Scientist: The target is Hypoxic response protein 1 from Planctomycetia: MKKNESVTKIMSANPVSIGQNEPVSAARKLLDEKGIHHLPITDGDQLVGILTSNDFLRVSFGEFGNQDARSLDAILDHTYKLADLMNADPVSIGSHDTVRDAATILANHNFHSVPVVDGARLVGIVTSSDLIQYLLDQY

The starting minibinder is: GDDDDDDDKELIELLYKIAKNIEDELDDYDILMEKNGDADPEMVKKIREDYEEMDKLYKIVKKIIKEAE

Modelled complex:
Amino acid sequence: MKKNESVTKIMSANPVSIGQNEPVSAARKLLDEKGIHHLPITDGDQLVGILTSNDFLRVSFGEFGNQDARSLDAILDHTYKLADLMNADPVSIGSHDTVRDAATILANHNFHSVPVVDGARLVGIVTSSDLIQYLLDQY
Amino acid sequence: GDDDDDDDKELIELLYKIAKNIEDELDDYDILMEKNGDADPEMVKKIREDYEEMDKLYKIVKKIIKEAE
Repeated sequence: MKKNESVTKIMSANPVSIGQNEPVSAARKLLDEKGIHHLPITDGDQLVGILTSNDFLRVSFGEFGNQDARSLDAILDHTYKLADLMNADPVSIGSHDTVRDAATILANHNFHSVPVVDGARLVGIVTSSDLIQYLLDQY
Repeated sequence: GDDDDDDDKELIELLYKIAKNIEDELDDYDILMEKNGDADPEMVKKIREDYEEMDKLYKIVKKIIKEAE
């Protein structure tokens, strides 16, 4: 593994994100329609949280498992704000950090993505899939 | 080559940990599917699709580990 390479070599730059004041159902639709599993939550350009498809599935089944999808969106929007569901203090790395830094974080935590920031500004996201695809492309 | 043993060992250790985290998530998906088999079919389909994507990733990680050793 080229562990001293910049994390920017493997990250998804300018990732799809959503503002913290948007409805919960808008986040669910983005995850579904864009085919993504990790959605950064922002205040302007600033990273304030991250939400995953799995977070939605757990809430949807754990509390509202007998609801159809249309009813679920209405219930979610009535019940929650994004801040209620998101990880509000996500582990992140800087844009000058390395592939090794990203790999170490992913190895030592229960989550599968790491936002990349420049200061507090969201500039990218690295998933376990991104890292693994990078390693696979080395061979 | 064989002369990069410390770098290879660190890589393998990180990949084993990543594989373990993926395996744990697959177990969580199994639990979610067992508890919600009678739920809305579109929601059940989404869980199954997410499981299948994670399972593919797990198999790739195991392949990389085997080839790196």

All structures and binding effects here are computed, not measured.

What happens with D7E, L11Q and M43L?

Colleague: On the target, Lys3 forms a salt bridge with binder Asp7, Met1 meets binder Leu11, and Ser60, Phe61 and Leu72 surround binder Met43. Computed binding goes down. Glu7 keeps the bridge, Gln11 hydrogen-bonds to the Met1 backbone, and Leu43 loses Ser60. Making position 11 polar may be costly, but no mutation is isolated.

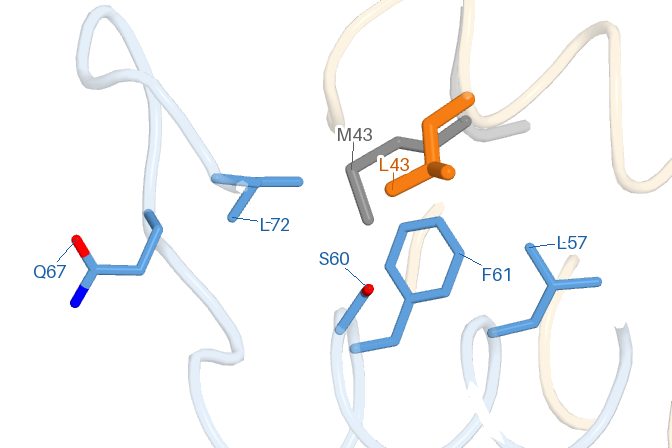
M43L near target Ser60, Phe61 and Leu72, with the old side chain gray, the new one orange and target residues blue. The close-ups each come from a single predicted structure, whose polar contacts are dashed; the discussion ignores those that don't recur across predictions.

Scientist: What about M43S with L57S?

Colleague: Binder Met43 lies in that Phe61 patch, and binder Leu57 rests against target Ser128, Ser129 and Ile132. The pair lowers computed binding. Ser43 keeps only Phe61, and Ser57 hardly reaches the target. Serine is probably too small and polar to cover these surfaces.

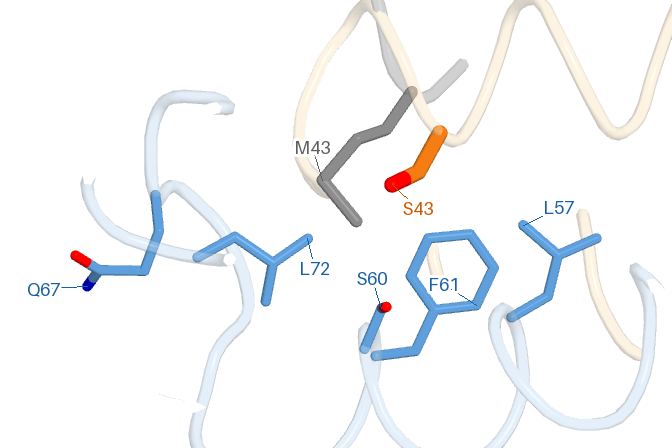
M43S beside target Ser60, Phe61 and Leu72.

Scientist: And L11H, I47T and L57Y together?

Colleague: The original side chains touch target Met1, target Leu57 and Phe61, and the target's Ile132 patch, respectively. Computed binding drops sharply. No reliable pose emerges, so I can only suspect that disturbing several hydrophobic contacts at once is too much.

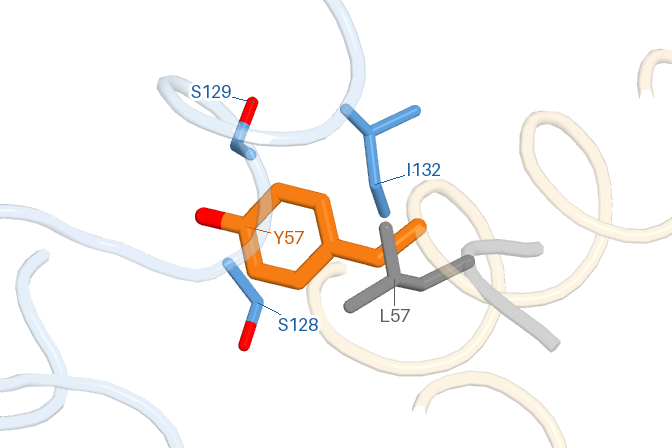
L57Y with target Ser128, Ser129 and Ile132.

Scientist: What does E53Q do alone?

Colleague: Binder Glu53 hydrogen-bonds to target His37. With glutamine, computed binding goes down. Gln53 loses the histidine and only grazes target Gly35, suggesting that a carboxylate suits His37 better than an amide does.

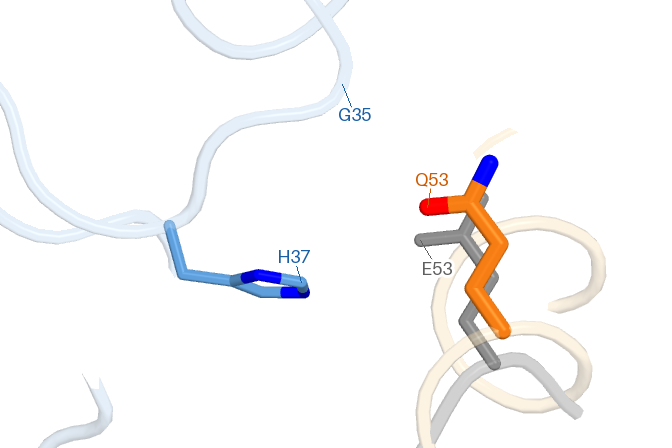
E53Q near target Gly35 and His37.

Scientist: How do L32M and E67R fare?

Colleague: Binder Leu32 touches target Phe61, while Glu67 has no steady partner. Computed binding goes up, and this variant replaces the start as the working design. Met32 meets target Leu57, and Arg67 lies against target Tyr139, hydrogen-bonding to its backbone. Arginine can donate that bond where glutamate cannot, though either mutation could be responsible.

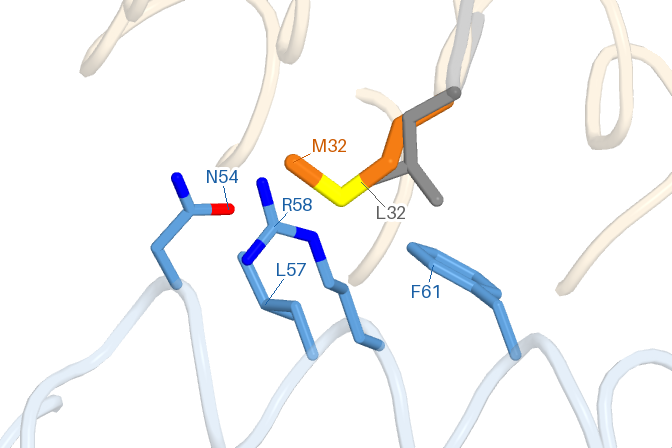
L32M among target Leu57, Arg58 and Phe61.

Scientist: What if we add D28S?

Colleague: Binder Asp28 makes a salt bridge with target Arg58. Computed binding holds about level, and the working design keeps Asp28. Ser28 just brushes target Asn54, while binder Glu25 shifts its hydrogen bond from target His112 to Asn54. The bridge seems dispensable.

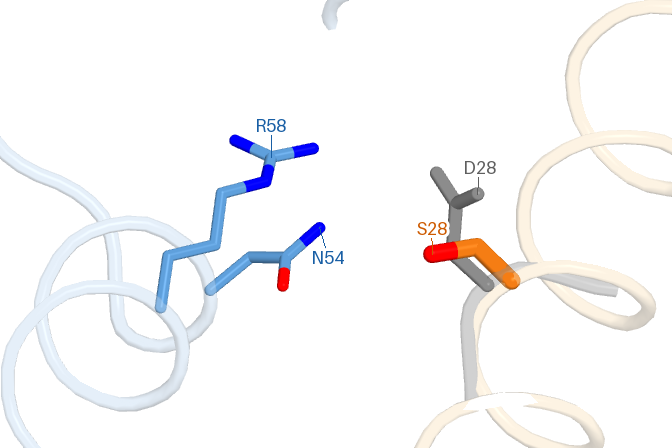
D28S beside target Asn54 and Arg58.

Scientist: How about E10N, L11V and A39F?

Colleague: Binder Glu10 pairs with target Lys3 and Arg100, Leu11 touches target Met1, Leu135 and Tyr139, and Ala39, in the binder's loop, meets target Phe61. Computed binding falls steeply, with no dependable pose to interpret. Lost charge pairing, reduced packing or a crowded loop could each contribute.

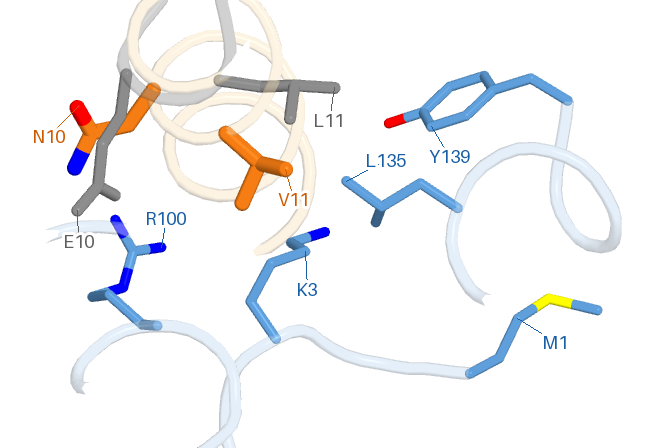
L11V and E10N with target Met1, Lys3, Arg100, Leu135 and Tyr139.

Scientist: And D7E with L14I?

Colleague: Binder Asp7 pairs with target Lys3, and Leu14 sits against target Ala107. Computed binding hardly changes, so neither is kept. Glu7 preserves the bridge, and Ile14 touches target Ala103 as well as Ala107. Similar chemistry appears to do the same job.

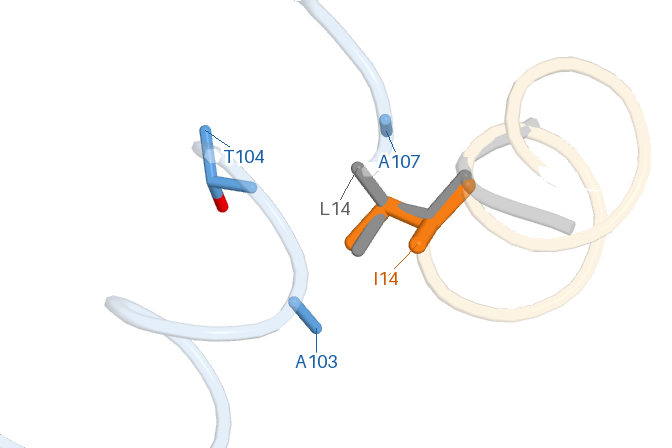
L14I near target Ala103, Thr104 and Ala107.

Scientist: What comes of M43W?

Colleague: Binder Met43 currently contacts target Phe61 and Leu72. Tryptophan sends computed binding down. It reaches target Phe56, Ser60 and Leu72 but gives up Phe61, perhaps because the rigid ring cannot settle where methionine does.

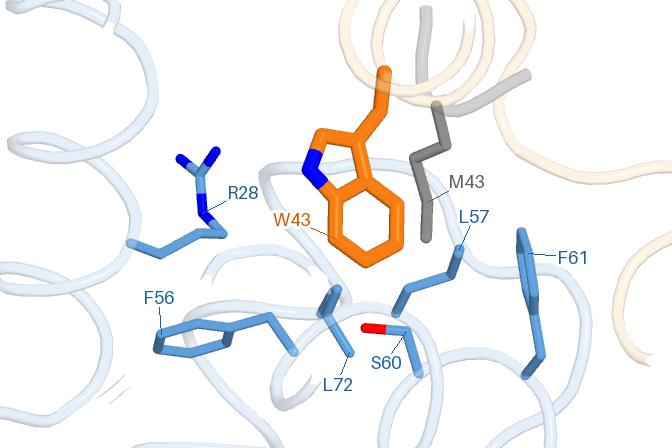
M43W among target Phe56, Ser60, Phe61 and Leu72.

Scientist: And E25F?

Colleague: Binder Glu25 rests against target His112 and hydrogen-bonds to it. Computed binding goes down by a large margin. Phe25 only skims target Asn54 and His112; this polar spot probably needs a hydrogen-bonding partner, which a phenyl ring cannot provide.

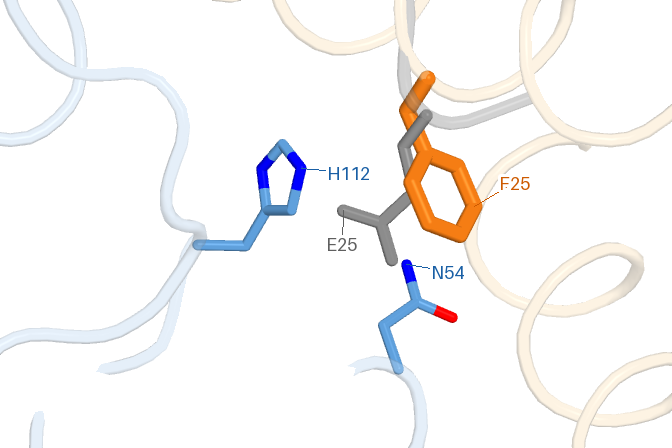
E25F beside target Asn54 and His112.

Scientist: What do I60R and I64L do?

Colleague: On the binder's second helix, Ile60 touches target Ile132 and Leu136, and Ile64 touches target Leu135, Leu136 and Tyr139. Computed binding rises, and both join the working design. Arg60 keeps Leu136 and hydrogen-bonds to target Gln133, while Leu64 adds Ile132. Together they seem to gain a polar bond while keeping the hydrophobic surface covered.

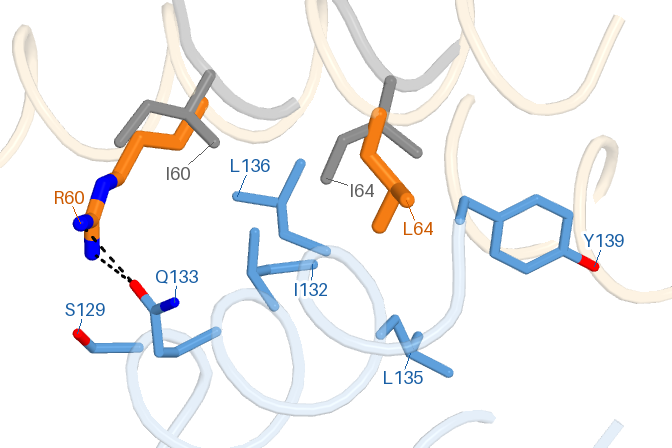
I64L and I60R with target Ile132, Gln133, Leu135, Leu136 and Tyr139.

Scientist: How does A68I fare?

Colleague: Ala68, near the binder's end, touches target Tyr139. Computed binding goes up, so the mutation is carried forward. Ile68 has the same partner, and its larger side chain likely covers more of the tyrosine.

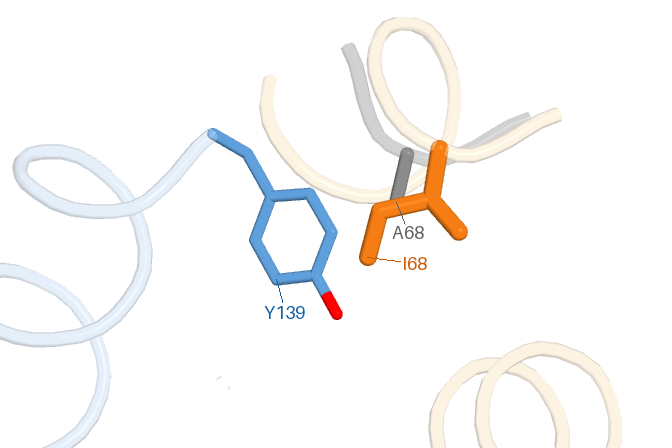
A68I beside target Tyr139.

Scientist: What about R60K?

Colleague: Binder Arg60 bonds to target Gln133 and leans on Leu136. Computed binding is essentially unchanged, and arginine stays. Lysine makes both contacts too, so a long side chain ending in a hydrogen-bond donor seems sufficient.

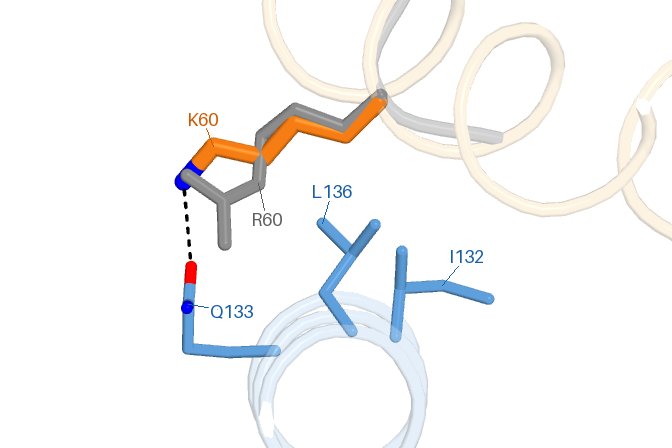
R60K near target Ile132, Gln133 and Leu136.

Scientist: And I18V with R67F?

Colleague: Binder Ile18 lies against target Leu106 and Ala107, and Arg67 bonds to the backbone of target Leu136 and Tyr139. Computed binding plunges. Val18 keeps its partners, while Phe67 touches Leu136 but loses both bonds. That loss is a plausible cause, though the smaller valine may also matter.

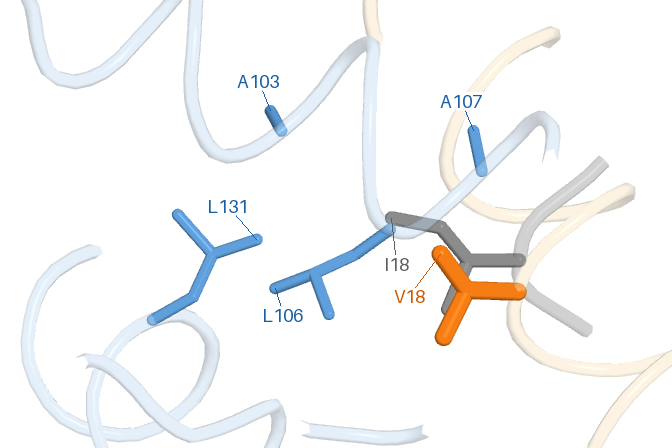
I18V among target Ala103, Leu106, Ala107 and Leu131.

Scientist: What happens with D28S, M43L and I47A?

Colleague: Binder Asp28 now lacks a steady partner. Met43 touches target Leu57, Ser60 and Phe61, and Ile47 touches target Leu57 and Phe61. Computed binding climbs, and all three enter the working design. Ser28 hydrogen-bonds to target Asn54 and Arg58, Leu43 meets target Ser60, Phe61 and Leu72, and Ala47 makes little contact. A smaller residue at 47 may let its neighbors settle closer. D28S was neutral alone and M43L appeared in a losing variant, so context probably matters.

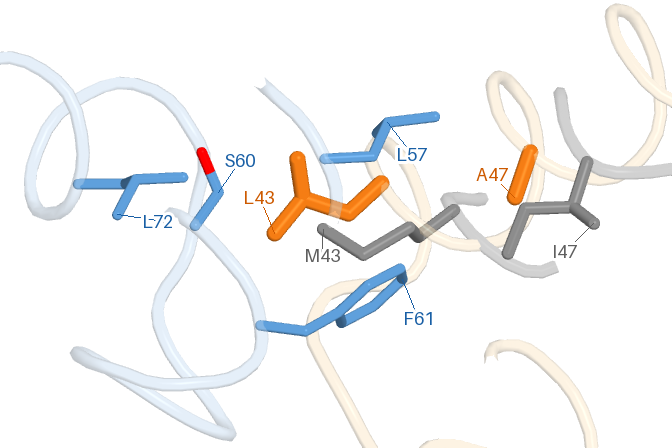
M43L and I47A with target Leu57, Ser60, Phe61 and Leu72.

Scientist: What does L57Y do by itself?

Colleague: Binder Leu57 covers target Ser128, Ser129 and Ile132. Computed binding declines. Tyr57 keeps only Ser129, and binder Leu64 also loses Ile132, suggesting that the ring fits poorly and disturbs nearby packing.

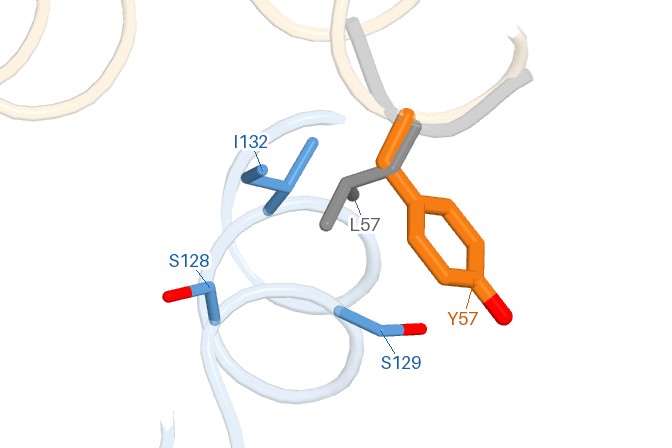
L57Y near target Ser128, Ser129 and Ile132.

Scientist: How about D8N and L14I?

Colleague: Binder Asp8 hydrogen-bonds to target Tyr139, and Leu14 touches target Ala103 and Ala107. Computed binding stays about the same, and neither is adopted. Asn8 scarcely reaches Tyr139, while Ile14 keeps both alanines. The Asp8 bond probably contributes little.

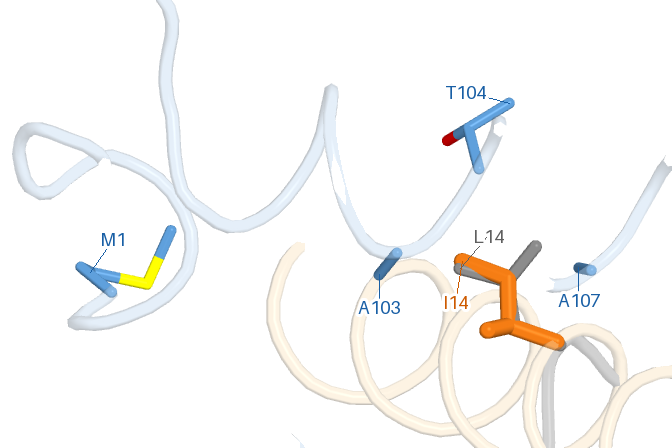
L14I with target Met1, Ala103, Thr104 and Ala107.

Scientist: And E25V, V61N and I68V?

Colleague: Binder Glu25 bonds to target Asn54 and touches His112, Val61 meets target Ile132, and Ile68 meets target Tyr139. This variant takes computed binding down. Val25 retains only His112, while Asn61 and Val68 keep their partners. The missing hydrogen bond echoes E25F, but a polar residue against Ile132 or a smaller one against Tyr139 could also hurt.

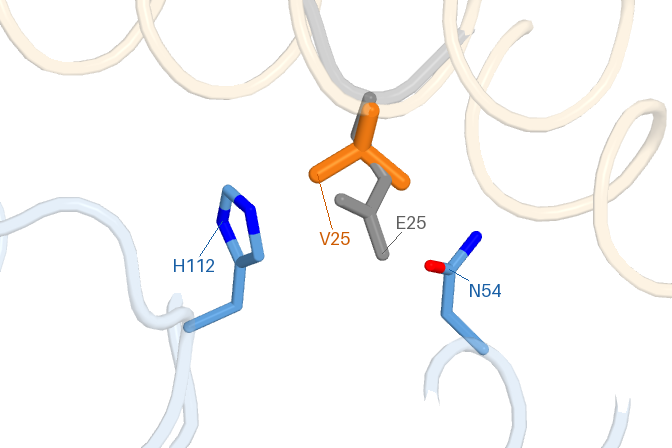
E25V beside target Asn54 and His112.

Scientist: Which design comes out best overall?

Colleague: The one carrying D28S, L32M, M43L, I47A, I60R, I64L, E67R and A68I. Its computed binding is far above the start's, and its interface is confidently predicted: GDDDDDDDKELIELLYKIAKNIEDELDSYDIMMEKNGDADPELVKKAREDYEEMDKLYKRVKKLIKRIE

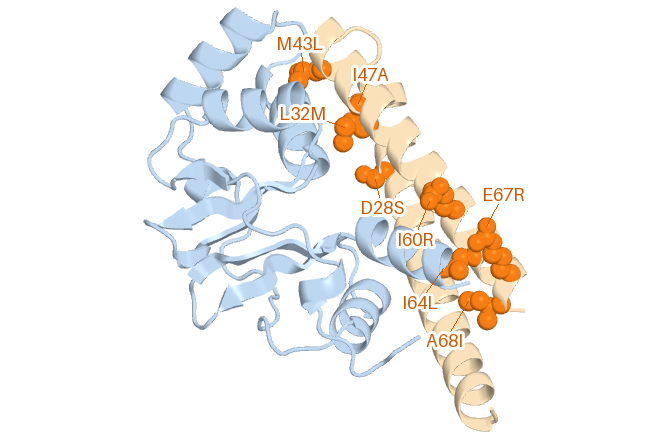
The final complex, with the target pale blue, the binder pale orange and side chains that differ from the start as orange spheres.

Scientist: So what does this target want from a binder?

Colleague: The predictions favor aliphatic side chains along the target's stretch from Ile132 to Tyr139: leucine at binder positions 57 and 64, and isoleucine at 68. Alongside them they favor long hydrogen-bond donors, arginine or lysine at 60 and arginine at 67. Around target Phe61, the preferred combination is binder Met32, Leu43 and Ala47, with Ser28 nearby. Glutamates at binder positions 25 and 53 suit target Asn54, His112 and His37. On the binder's first helix, position 14 accepts leucine or isoleucine, while Glu10, Leu11 and Ile18 look worth keeping, though their evidence comes only from combined mutations.

The predictions disfavor removing the glutamate at 25 or 53, shrinking both 43 and 57 to serine, and introducing the aromatic rings tried at 25, 43 and 57.